Biochemist: The target is a PhnB-like domain-containing protein from Actinomycetes, possibly just one domain of it: MTTKFNPYVVFWGNARQAMEFYQRVFGGTLTLTTYGELGRQHPDGADKIVHGVLDTDIGFTLMGADAPPEIAQTSSTNVALFVSGTDADTMHGYWKQLSDGGSVLDPLAKQDWGNEKGACKDGFGTSWLVEIVQPRS

The starting design is a 70-residue minibinder: MSEDDLERVEVEVNGELRPGAAYQRPGASVIAFETDQGFLFAAIDLSELDNPEFDPFEVVSLIREYLERQ

A model of the two together, with the target as the first chain:
């Protein structure tokens, strides 16, 4: 069975800043298209993002856009994005960048000789789970 | 949490297929895959979760073990 995996995060005016932030965290190729470039109207300006794609250097794709203003910014997000790896320095770097300027739900902490796990919401409202996995020999 | 709730899928990312897994129960969905750079990435949808004992880290851990056996 083939599943297209395209997480799509909605913002309400700051999608450019958010997607550029994710590019700084994960690296990769960022492509942003504005409402103006597609000849579409956005009441907050033609420079708002109608479609953004980040093909990260670590092998996942993150998409995002600025919603039309009639879509209410009152819904809580119940989607979390999860990143797990074995290189502790790299993963601590992701955690520090994602959690800085946001809020920490569960501090990144080691679990009894096991993996480190943490949960946060970044400064753009996206929820993240981060795990550092001990390599098996 | 049980492997019986897991389904092997092929995940399309940027035009390339990767082995992945889906977990789906009422109120909880997880889709995960390993990247070609050795990371595990998942999206976790808890929009209608009614079980306060649900632990997304346990689900992803189960998925990782499932994928490793493949």
């Amino acid at each position: 069975m083939t599943t297209k995996f395209n997480p799509y995060v909605v913002f309400w005016g700051n999608a450019r800043q958010a997607m550029e932030f994710y590019q700084r965290v994960f690296g990769g190729t960022l492509t942003l298209t504005t409402y103006g470039e597609l000849g579409r109207q956005h009441p907050d300006g033609a420079d708002k993002i109608v479609h953004g794609v980040l093909d990260t250097d670590i092998g996942f794709t993150l998409m995002g856009a600025d919603a039309p203003p009639e879509i209410a910014q009152t819904s809580s997000t119940n989607v979390a994005l999860f990143v797990s790896g074995t290189d502790a320095d790299t993963m601590h770097g992701y955690w520090k960048q994602l959690s800085d300027g946001g809020s920490v739900l569960d501090p990144l902490a080691k679990q009894d000789w096991g993996n480190e796990k943490g949960a946060c919401k970044d400064g753009f409202g996206t929820s993240w789970l981060v795990e550092i996995v001990q390599p098996r020999s | 949490m049980s492997e019986d709730d897991l389904e092997r899928v092929e995940v399309e990312v940027n035009g390339e297929l990767r082995p992945g897994a889906a977990y789906q129960r009422p109120g909880a969905s997880v889709i995960a895959f390993e990247t070609d750079q050795g990371f595990l990435f998942a999206a976790i949808d808890l929009s209608e979760l009614d079980n306060p004992e649900f632990d997304p880290f346990e689900v992803v851990s189960l998925i990782r073990e499932y994928l490793e056996r493949q």

Where does it sit?

Structural biologist: Along the target's strands. Binder strand 1 pairs with the target's N-terminal strand, and binder strand 4 with target residues 78 to 84. The site includes the target's Phe5, Phe60 and Phe82. All structures and outcomes here are computed rather than measured, reflecting how a prediction model rates each variant's interface.

Biochemist: The first trial combines Glu12→Asp and Arg64→Tyr. The binder's Glu12 makes backbone hydrogen bonds with target Thr3 and Phe5, while its Arg64 bonds to target Ser84 and forms a salt bridge with Glu131. Is this predicted to be the better binder?

Structural biologist: No, predicted far worse, so the starting design remains our baseline. Asp12 gains a salt bridge to target Lys4 but loses the bond to Phe5. Tyr64 trades both polar links for contact with target Val133. Either loss could be responsible.

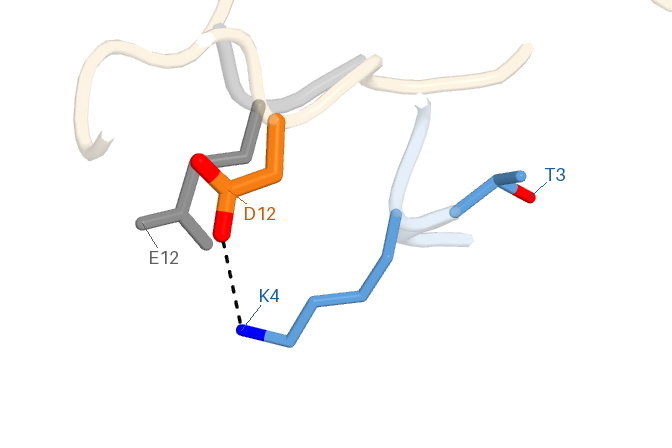
Glu12→Asp, with the old side chain in gray, the new one in orange and target Thr3 and Lys4 in blue. Here and below, any dashes link polar atoms that lie close in one sampled model; the text goes by what most predictions agree on, which may be fewer bonds.

Biochemist: Next, Glu12→Asn comes with Phe57→Met. Phe57, on the binder's helix, rests against target Phe82, Lys117 and Leu129. Does the pair weaken or strengthen the grip?

Structural biologist: It greatly weakens the predicted grip. Met57 keeps those neighbours, but Asn12 loses the bond to target Phe5, and binder Ile44 loses its contact with target Phe82. Both strand pairing and packing may suffer.

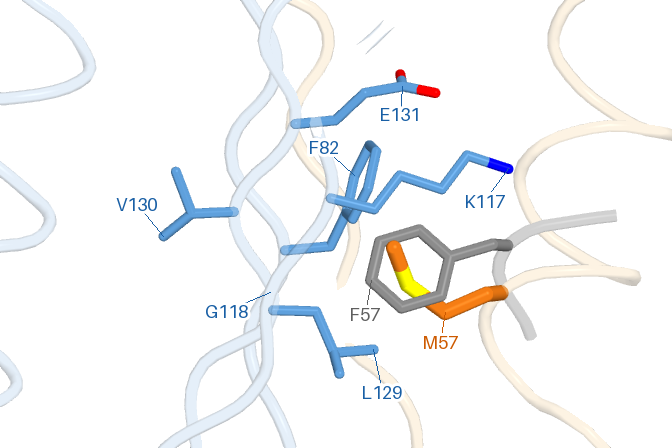
Phe57→Met beside target Phe82, Lys117 and Leu129.

Biochemist: Phe33, on binder strand 3, touches target Phe5 and Phe60. Is Phe33→Trp deleterious?

Structural biologist: Yes, severely so in the prediction. Tryptophan reaches both rings, but binder Val11 no longer meets target Phe5. The larger ring may crowd a closely fitted cluster.

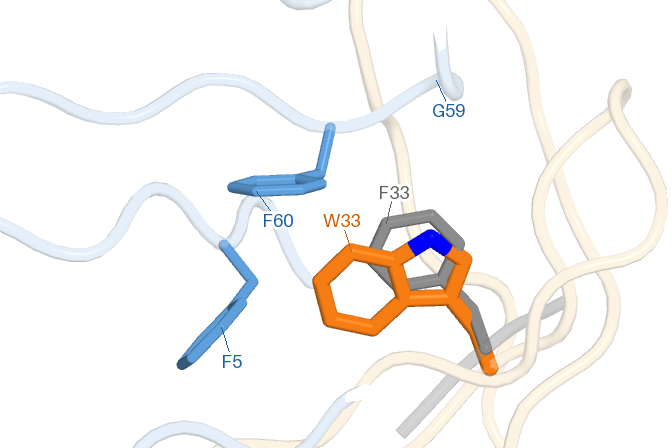
Phe33→Trp beside target Phe5 and Phe60.

Biochemist: Phe41, on binder strand 4, contacts target Phe5, Pro7, Phe60, Leu81 and Val83. Before I order Phe41→Leu, does it hurt?

Structural biologist: Yes, predicted binding suffers. Leucine loses target Pro7 and Leu81, probably because it cannot fill the space the ring occupies. A new hydrogen bond from binder Gln37 to the backbone of target Asp57 doesn't make up for that.

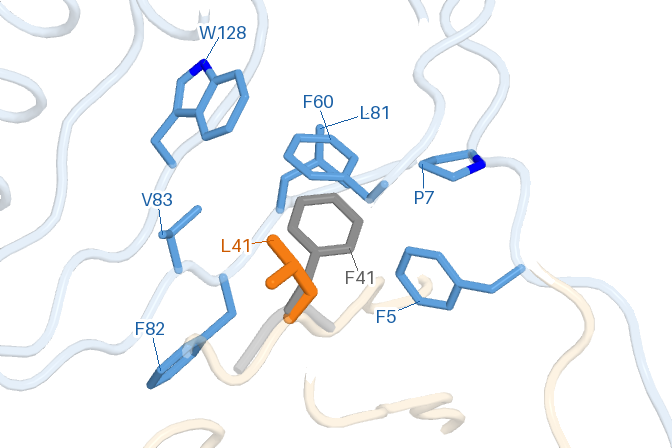
Phe41→Leu among target Phe5, Pro7, Phe60, Leu81 and Val83.

Biochemist: On the same strand, Phe39 lies against target Ile58, Gly85, Met91 and Tyr94. Is Phe39→Leu neutral?

Structural biologist: No, it's predicted to be detrimental. Leucine only grazes those residues, and binder Arg64 loses its salt bridge to target Glu131. Being hydrophobic seems insufficient here without the ring's reach.

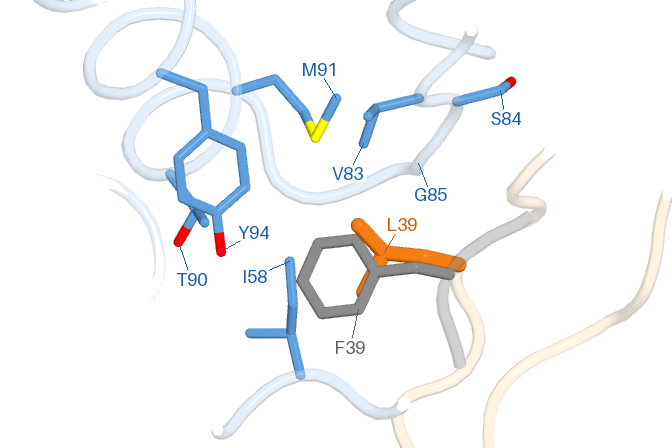
Phe39→Leu among target Ile58, Gly85, Met91 and Tyr94.

Biochemist: Ala43, also on strand 4, touches target Phe5. Is the Ala43→Gly variant predicted to bind better?

Structural biologist: No, far worse, and the model cannot place the binder reliably. Glycine removes the methyl group and makes the backbone more flexible, which could destabilize this pairing strand.

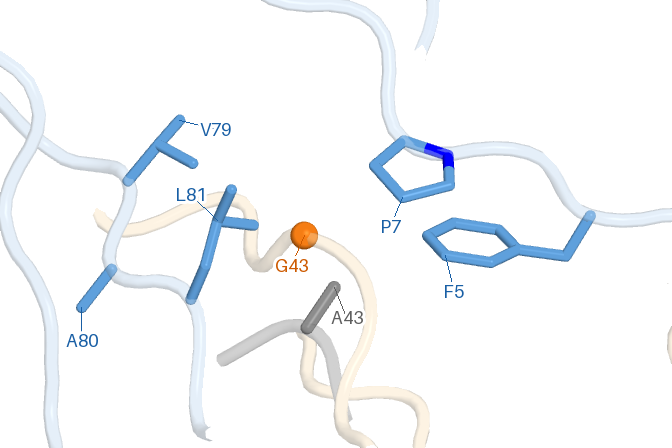
Ala43→Gly near target Phe5, Pro7 and Leu81.

Biochemist: Val13, on binder strand 1, contacts target Phe60. Does Val13→Tyr, together with Phe57→Ile over target Phe82, weaken or strengthen the grip?

Structural biologist: It sharply weakens the modelled grip, leaving no dependable arrangement to inspect. Tyrosine might be too bulky, or branched isoleucine might replace a flat ring poorly.

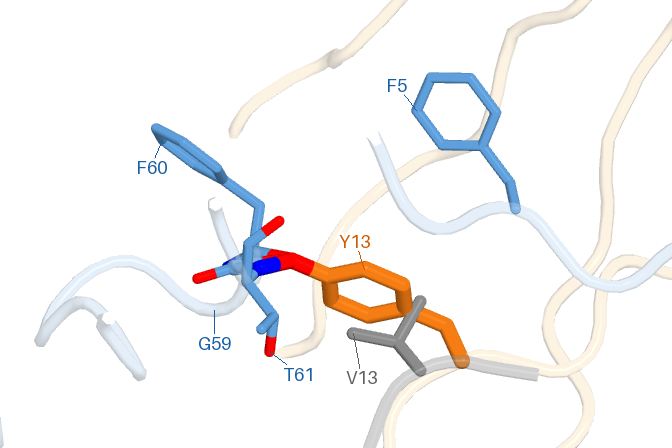
Val13→Tyr near target Phe5 and Phe60.

Biochemist: Binder Ile44 pairs its backbone with target Ala80 and leans on Ala80 and Phe82. Is Ile44→Ala deleterious when combined with Phe57→Trp, on the same patch?

Structural biologist: Yes, predicted to be highly deleterious, and the binding geometry becomes uncertain. Enlarging one side chain apparently fails to compensate for shrinking the other, though either mutation alone might do the damage.

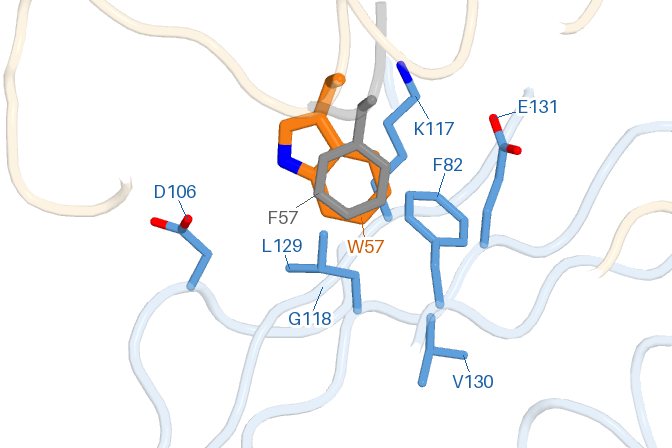
Phe57→Trp near target Phe82, Lys117 and Leu129.

Biochemist: Ile31, on binder strand 3, touches target Phe5, and Asp45, on strand 4, just brushes target Asn78. Before I order Ile31→Leu with Asp45→Ile, do they hurt?

Structural biologist: No, they actually help predicted binding, and both enter the baseline. Leu31 keeps target Phe5, while Ile45 lightly brushes target Asn78 and Val79. Those contacts explain little. Isoleucine suits a strand better than aspartate does, and leucine may fit more comfortably, but neither can take the credit alone.

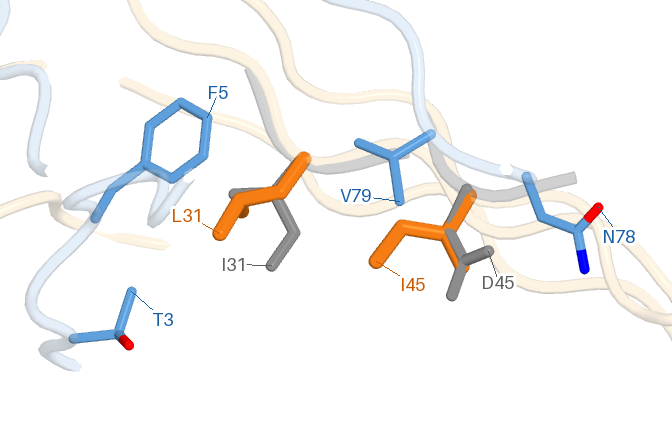
Ile31→Leu and Asp45→Ile with target Thr3, Phe5, Asn78 and Val79.

Biochemist: Next along strand 4, Leu46 hydrogen-bonds through its backbone to target Asn78. Is Leu46→Phe neutral?

Structural biologist: No, it's predicted to be beneficial, and it joins Leu31 and Ile45 in the baseline. Phe46 keeps the hydrogen bonding and also rests against target Asn78. The broad ring probably covers more surface without disturbing the pairing.

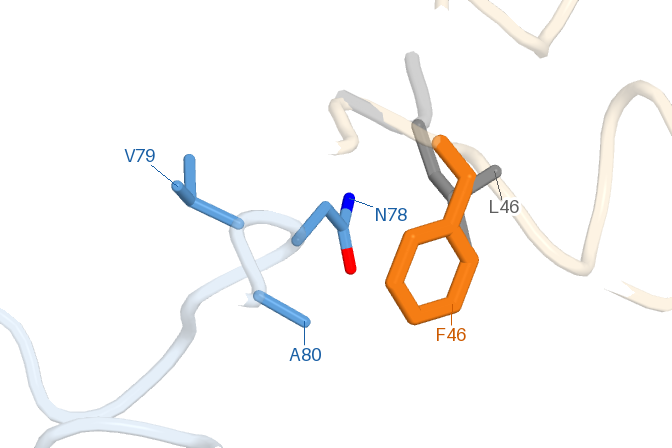
Leu46→Phe beside target Asn78, Val79 and Ala80.

Biochemist: Back to binder Ile45, with its light touch on target Asn78 and Val79. Is Ile45→Lys predicted to make a better binder?

Structural biologist: No, predicted worse, so isoleucine stays. Lysine brushes the same residues, and binder Val9 even gains contact with target Thr3, so contacts don't explain it. Isoleucine's preference for strands might.

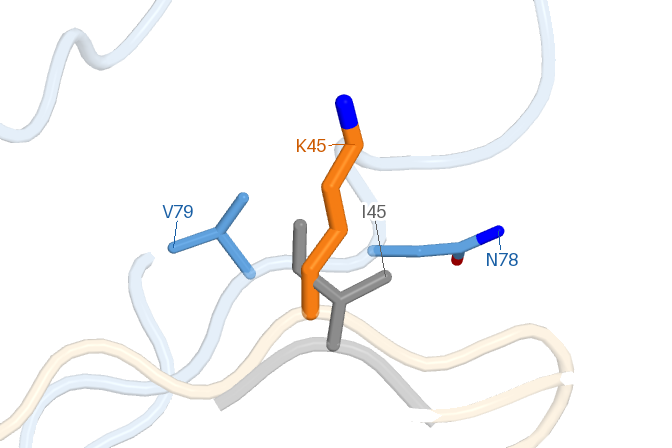
Ile45→Lys beside target Asn78 and Val79.

Biochemist: Gln37, in a binder loop, touches target Ile58. Does Gln37→Tyr weaken or strengthen the grip?

Structural biologist: It weakens the computed grip. Tyrosine adds contacts with target Asp57 and Gly59, but binder Phe39 loses target Gly85. Extra bulk in the loop may shift its neighbours unfavorably.

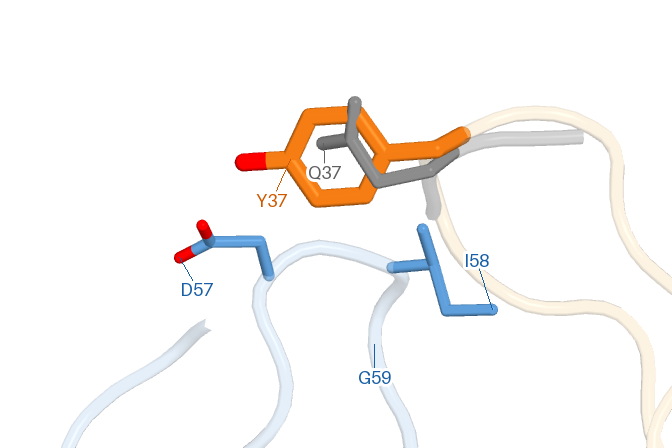
Gln37→Tyr beside target Asp57, Ile58 and Gly59.

Biochemist: Binder Glu10 pairs its backbone with target Met1 and Thr3. In this baseline, Phe57 touches target Glu131 as well as Phe82, Lys117 and Leu129. Is Glu10→Leu with Phe57→Val deleterious?

Structural biologist: Yes, the predicted loss is large. Leu10 preserves the backbone bonds, whereas Val57 retains only target Lys117. That suggests valine is too short for the patch, although the trial doesn't isolate it.

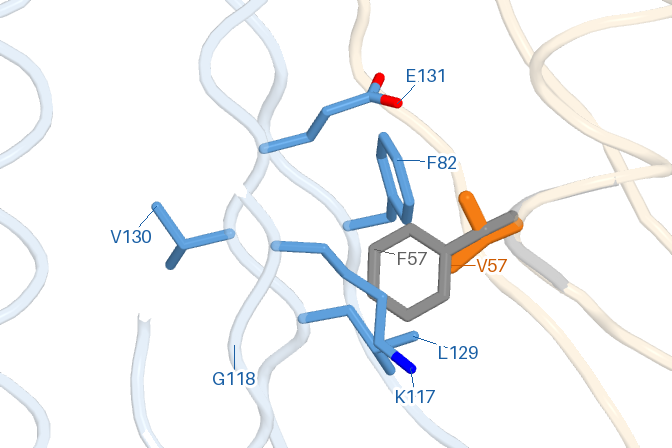
Phe57→Val near target Phe82, Lys117, Leu129 and Glu131.

Biochemist: Take Gln37→Ser, beside target Ile58, with Phe57→Tyr over target Phe82. Before that goes on the order sheet, does it hurt?

Structural biologist: Yes, binding is expected to suffer. Ser37 still meets target Ile58. Tyr57 keeps target Phe82, Lys117 and Leu129, loses Glu131, and hydrogen-bonds to the backbone of Gly118. Burying a hydroxyl may cost more than that bond returns, or the serine may be responsible.

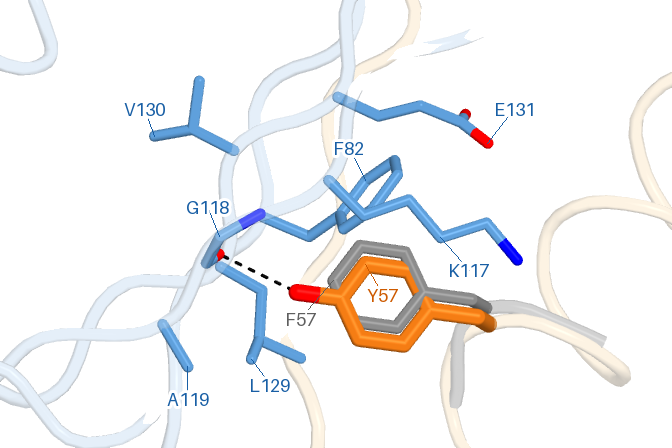
Phe57→Tyr near target Phe82, Lys117, Gly118 and Leu129.

Biochemist: Is Phe33→Asp neutral, where the binder's ring meets target Phe5 and Phe60?

Structural biologist: No, it's predicted to be very detrimental, with no trustworthy placement of the binder. Aspartate would remove aromatic packing and put a charge among nonpolar rings, where shedding its water is probably costly.

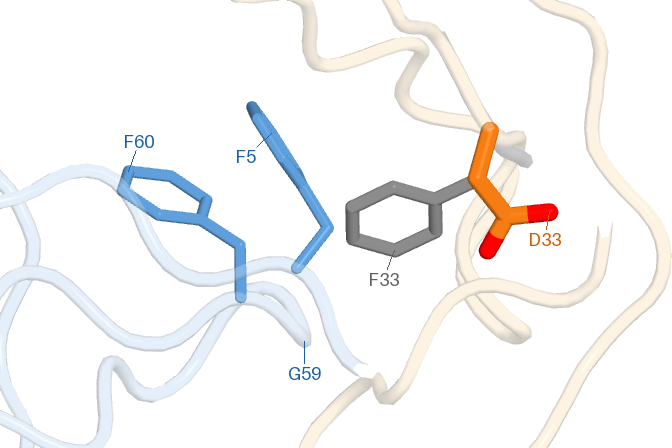
Phe33→Asp near target Phe5 and Phe60.

Biochemist: What about Phe57→Leu alone, replacing the ring against target Phe82, Lys117, Leu129 and Glu131? Is that predicted to bind better?

Structural biologist: No, predicted worse. Leucine keeps only target Lys117 and Leu129. Binder Ile44 and Pro56 also lose contact with target Phe82 and Leu129, respectively, though binder Leu40 and Ser61 gain contacts. This isolates position 57 and suggests that its ring helps organize the surrounding packing.

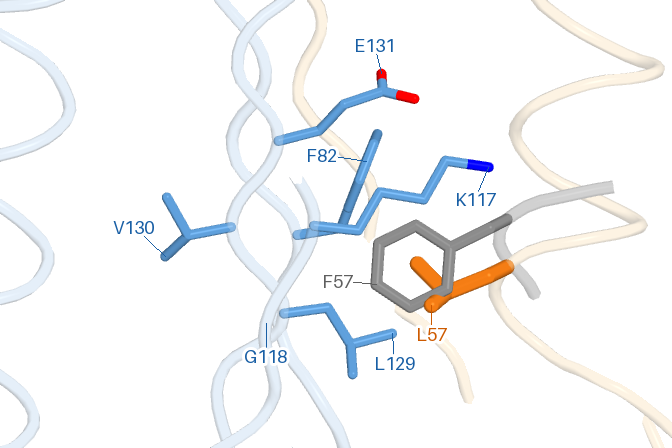
Phe57→Leu near target Phe82, Lys117, Leu129 and Glu131.

Biochemist: Now Phe41→Leu, in the cluster around target Phe5, is paired with Val60→Glu. The binder's Val60 touches target Phe82 from the helix. Does the grip weaken or strengthen?

Structural biologist: It weakens drastically in the model, which finds no convincing complex. Leu41 alone is already unfavorable in the starting design, and a carboxylate against target Phe82 plausibly adds to the penalty.

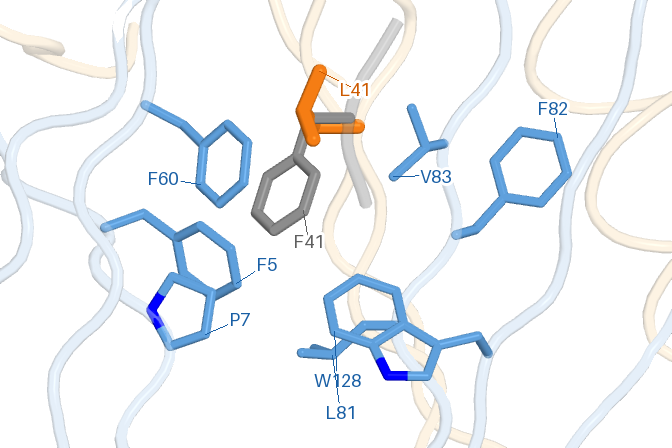
Phe41→Leu near target Phe5, Pro7, Phe60 and Leu81.

Biochemist: Asn14, in a binder loop, skims target Asp55 and Thr61. Binder Ala42 sits against target Phe82 and pairs with its backbone. Is Asn14→Arg with Ala42→Arg deleterious?

Structural biologist: Yes, strongly so by prediction, and the binder's position is too uncertain to read contacts. A long, charged arginine may not fit where alanine does, but Arg14 could contribute too.

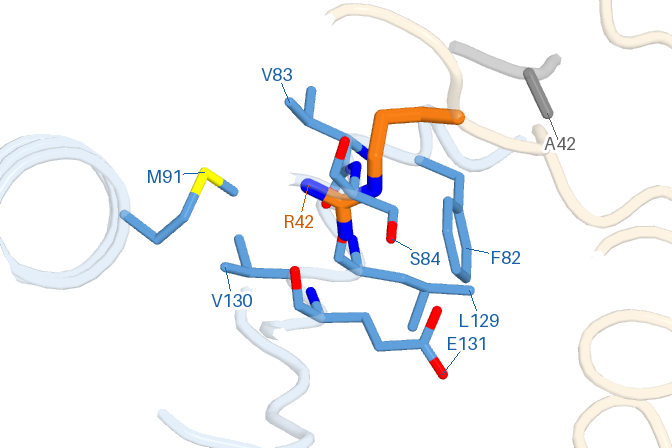
Ala42→Arg, with the variant laid onto the earlier design's pose, near target Phe82, Ser84 and Glu131.

Biochemist: Which design comes out best overall?

Structural biologist: The one carrying Ile31→Leu, Asp45→Ile and Leu46→Phe: MSEDDLERVEVEVNGELRPGAAYQRPGASVLAFETDQGFLFAAIIFSELDNPEFDPFEVVSLIREYLERQ

It is predicted to bind far better than the starting design, with a confidently modelled interface that also includes a salt bridge from binder Glu68 to target Arg136.

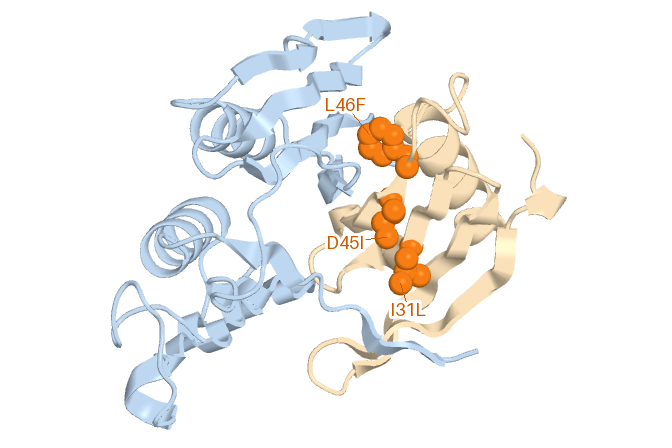
The whole final complex, with the target pale blue, the binder pale orange and the side chains that differ from the start as orange spheres.

Biochemist: So what does this target want from a binder?

Structural biologist: The predictions favor backbone pairing through binder strands 1 and 4, supported by closely fitted hydrophobic side chains. They favor phenylalanine at binder positions 33 and 41 against target Phe5 and Phe60, at 39 against target Met91 and Tyr94, and at 57 over target Phe82 and Leu129. Where strand 4 meets target Asn78, they prefer binder Phe46 and Ile45, the latter introduced together with Leu31. Position 43 does better with alanine than glycine. The binder's Glu12, Val13, Ala42, Ile44, Val60 and Arg64 look worth keeping, though that evidence comes only from paired mutations.

The predictions disfavor shrinking the rings at binder positions 39, 41 or 57 to leucine, putting extra bulk or a charge at 33, and placing lysine at 45 or tyrosine at 37. An added contact or hydrogen bond is no guarantee of better predicted binding, especially when existing packing or pairing is lost.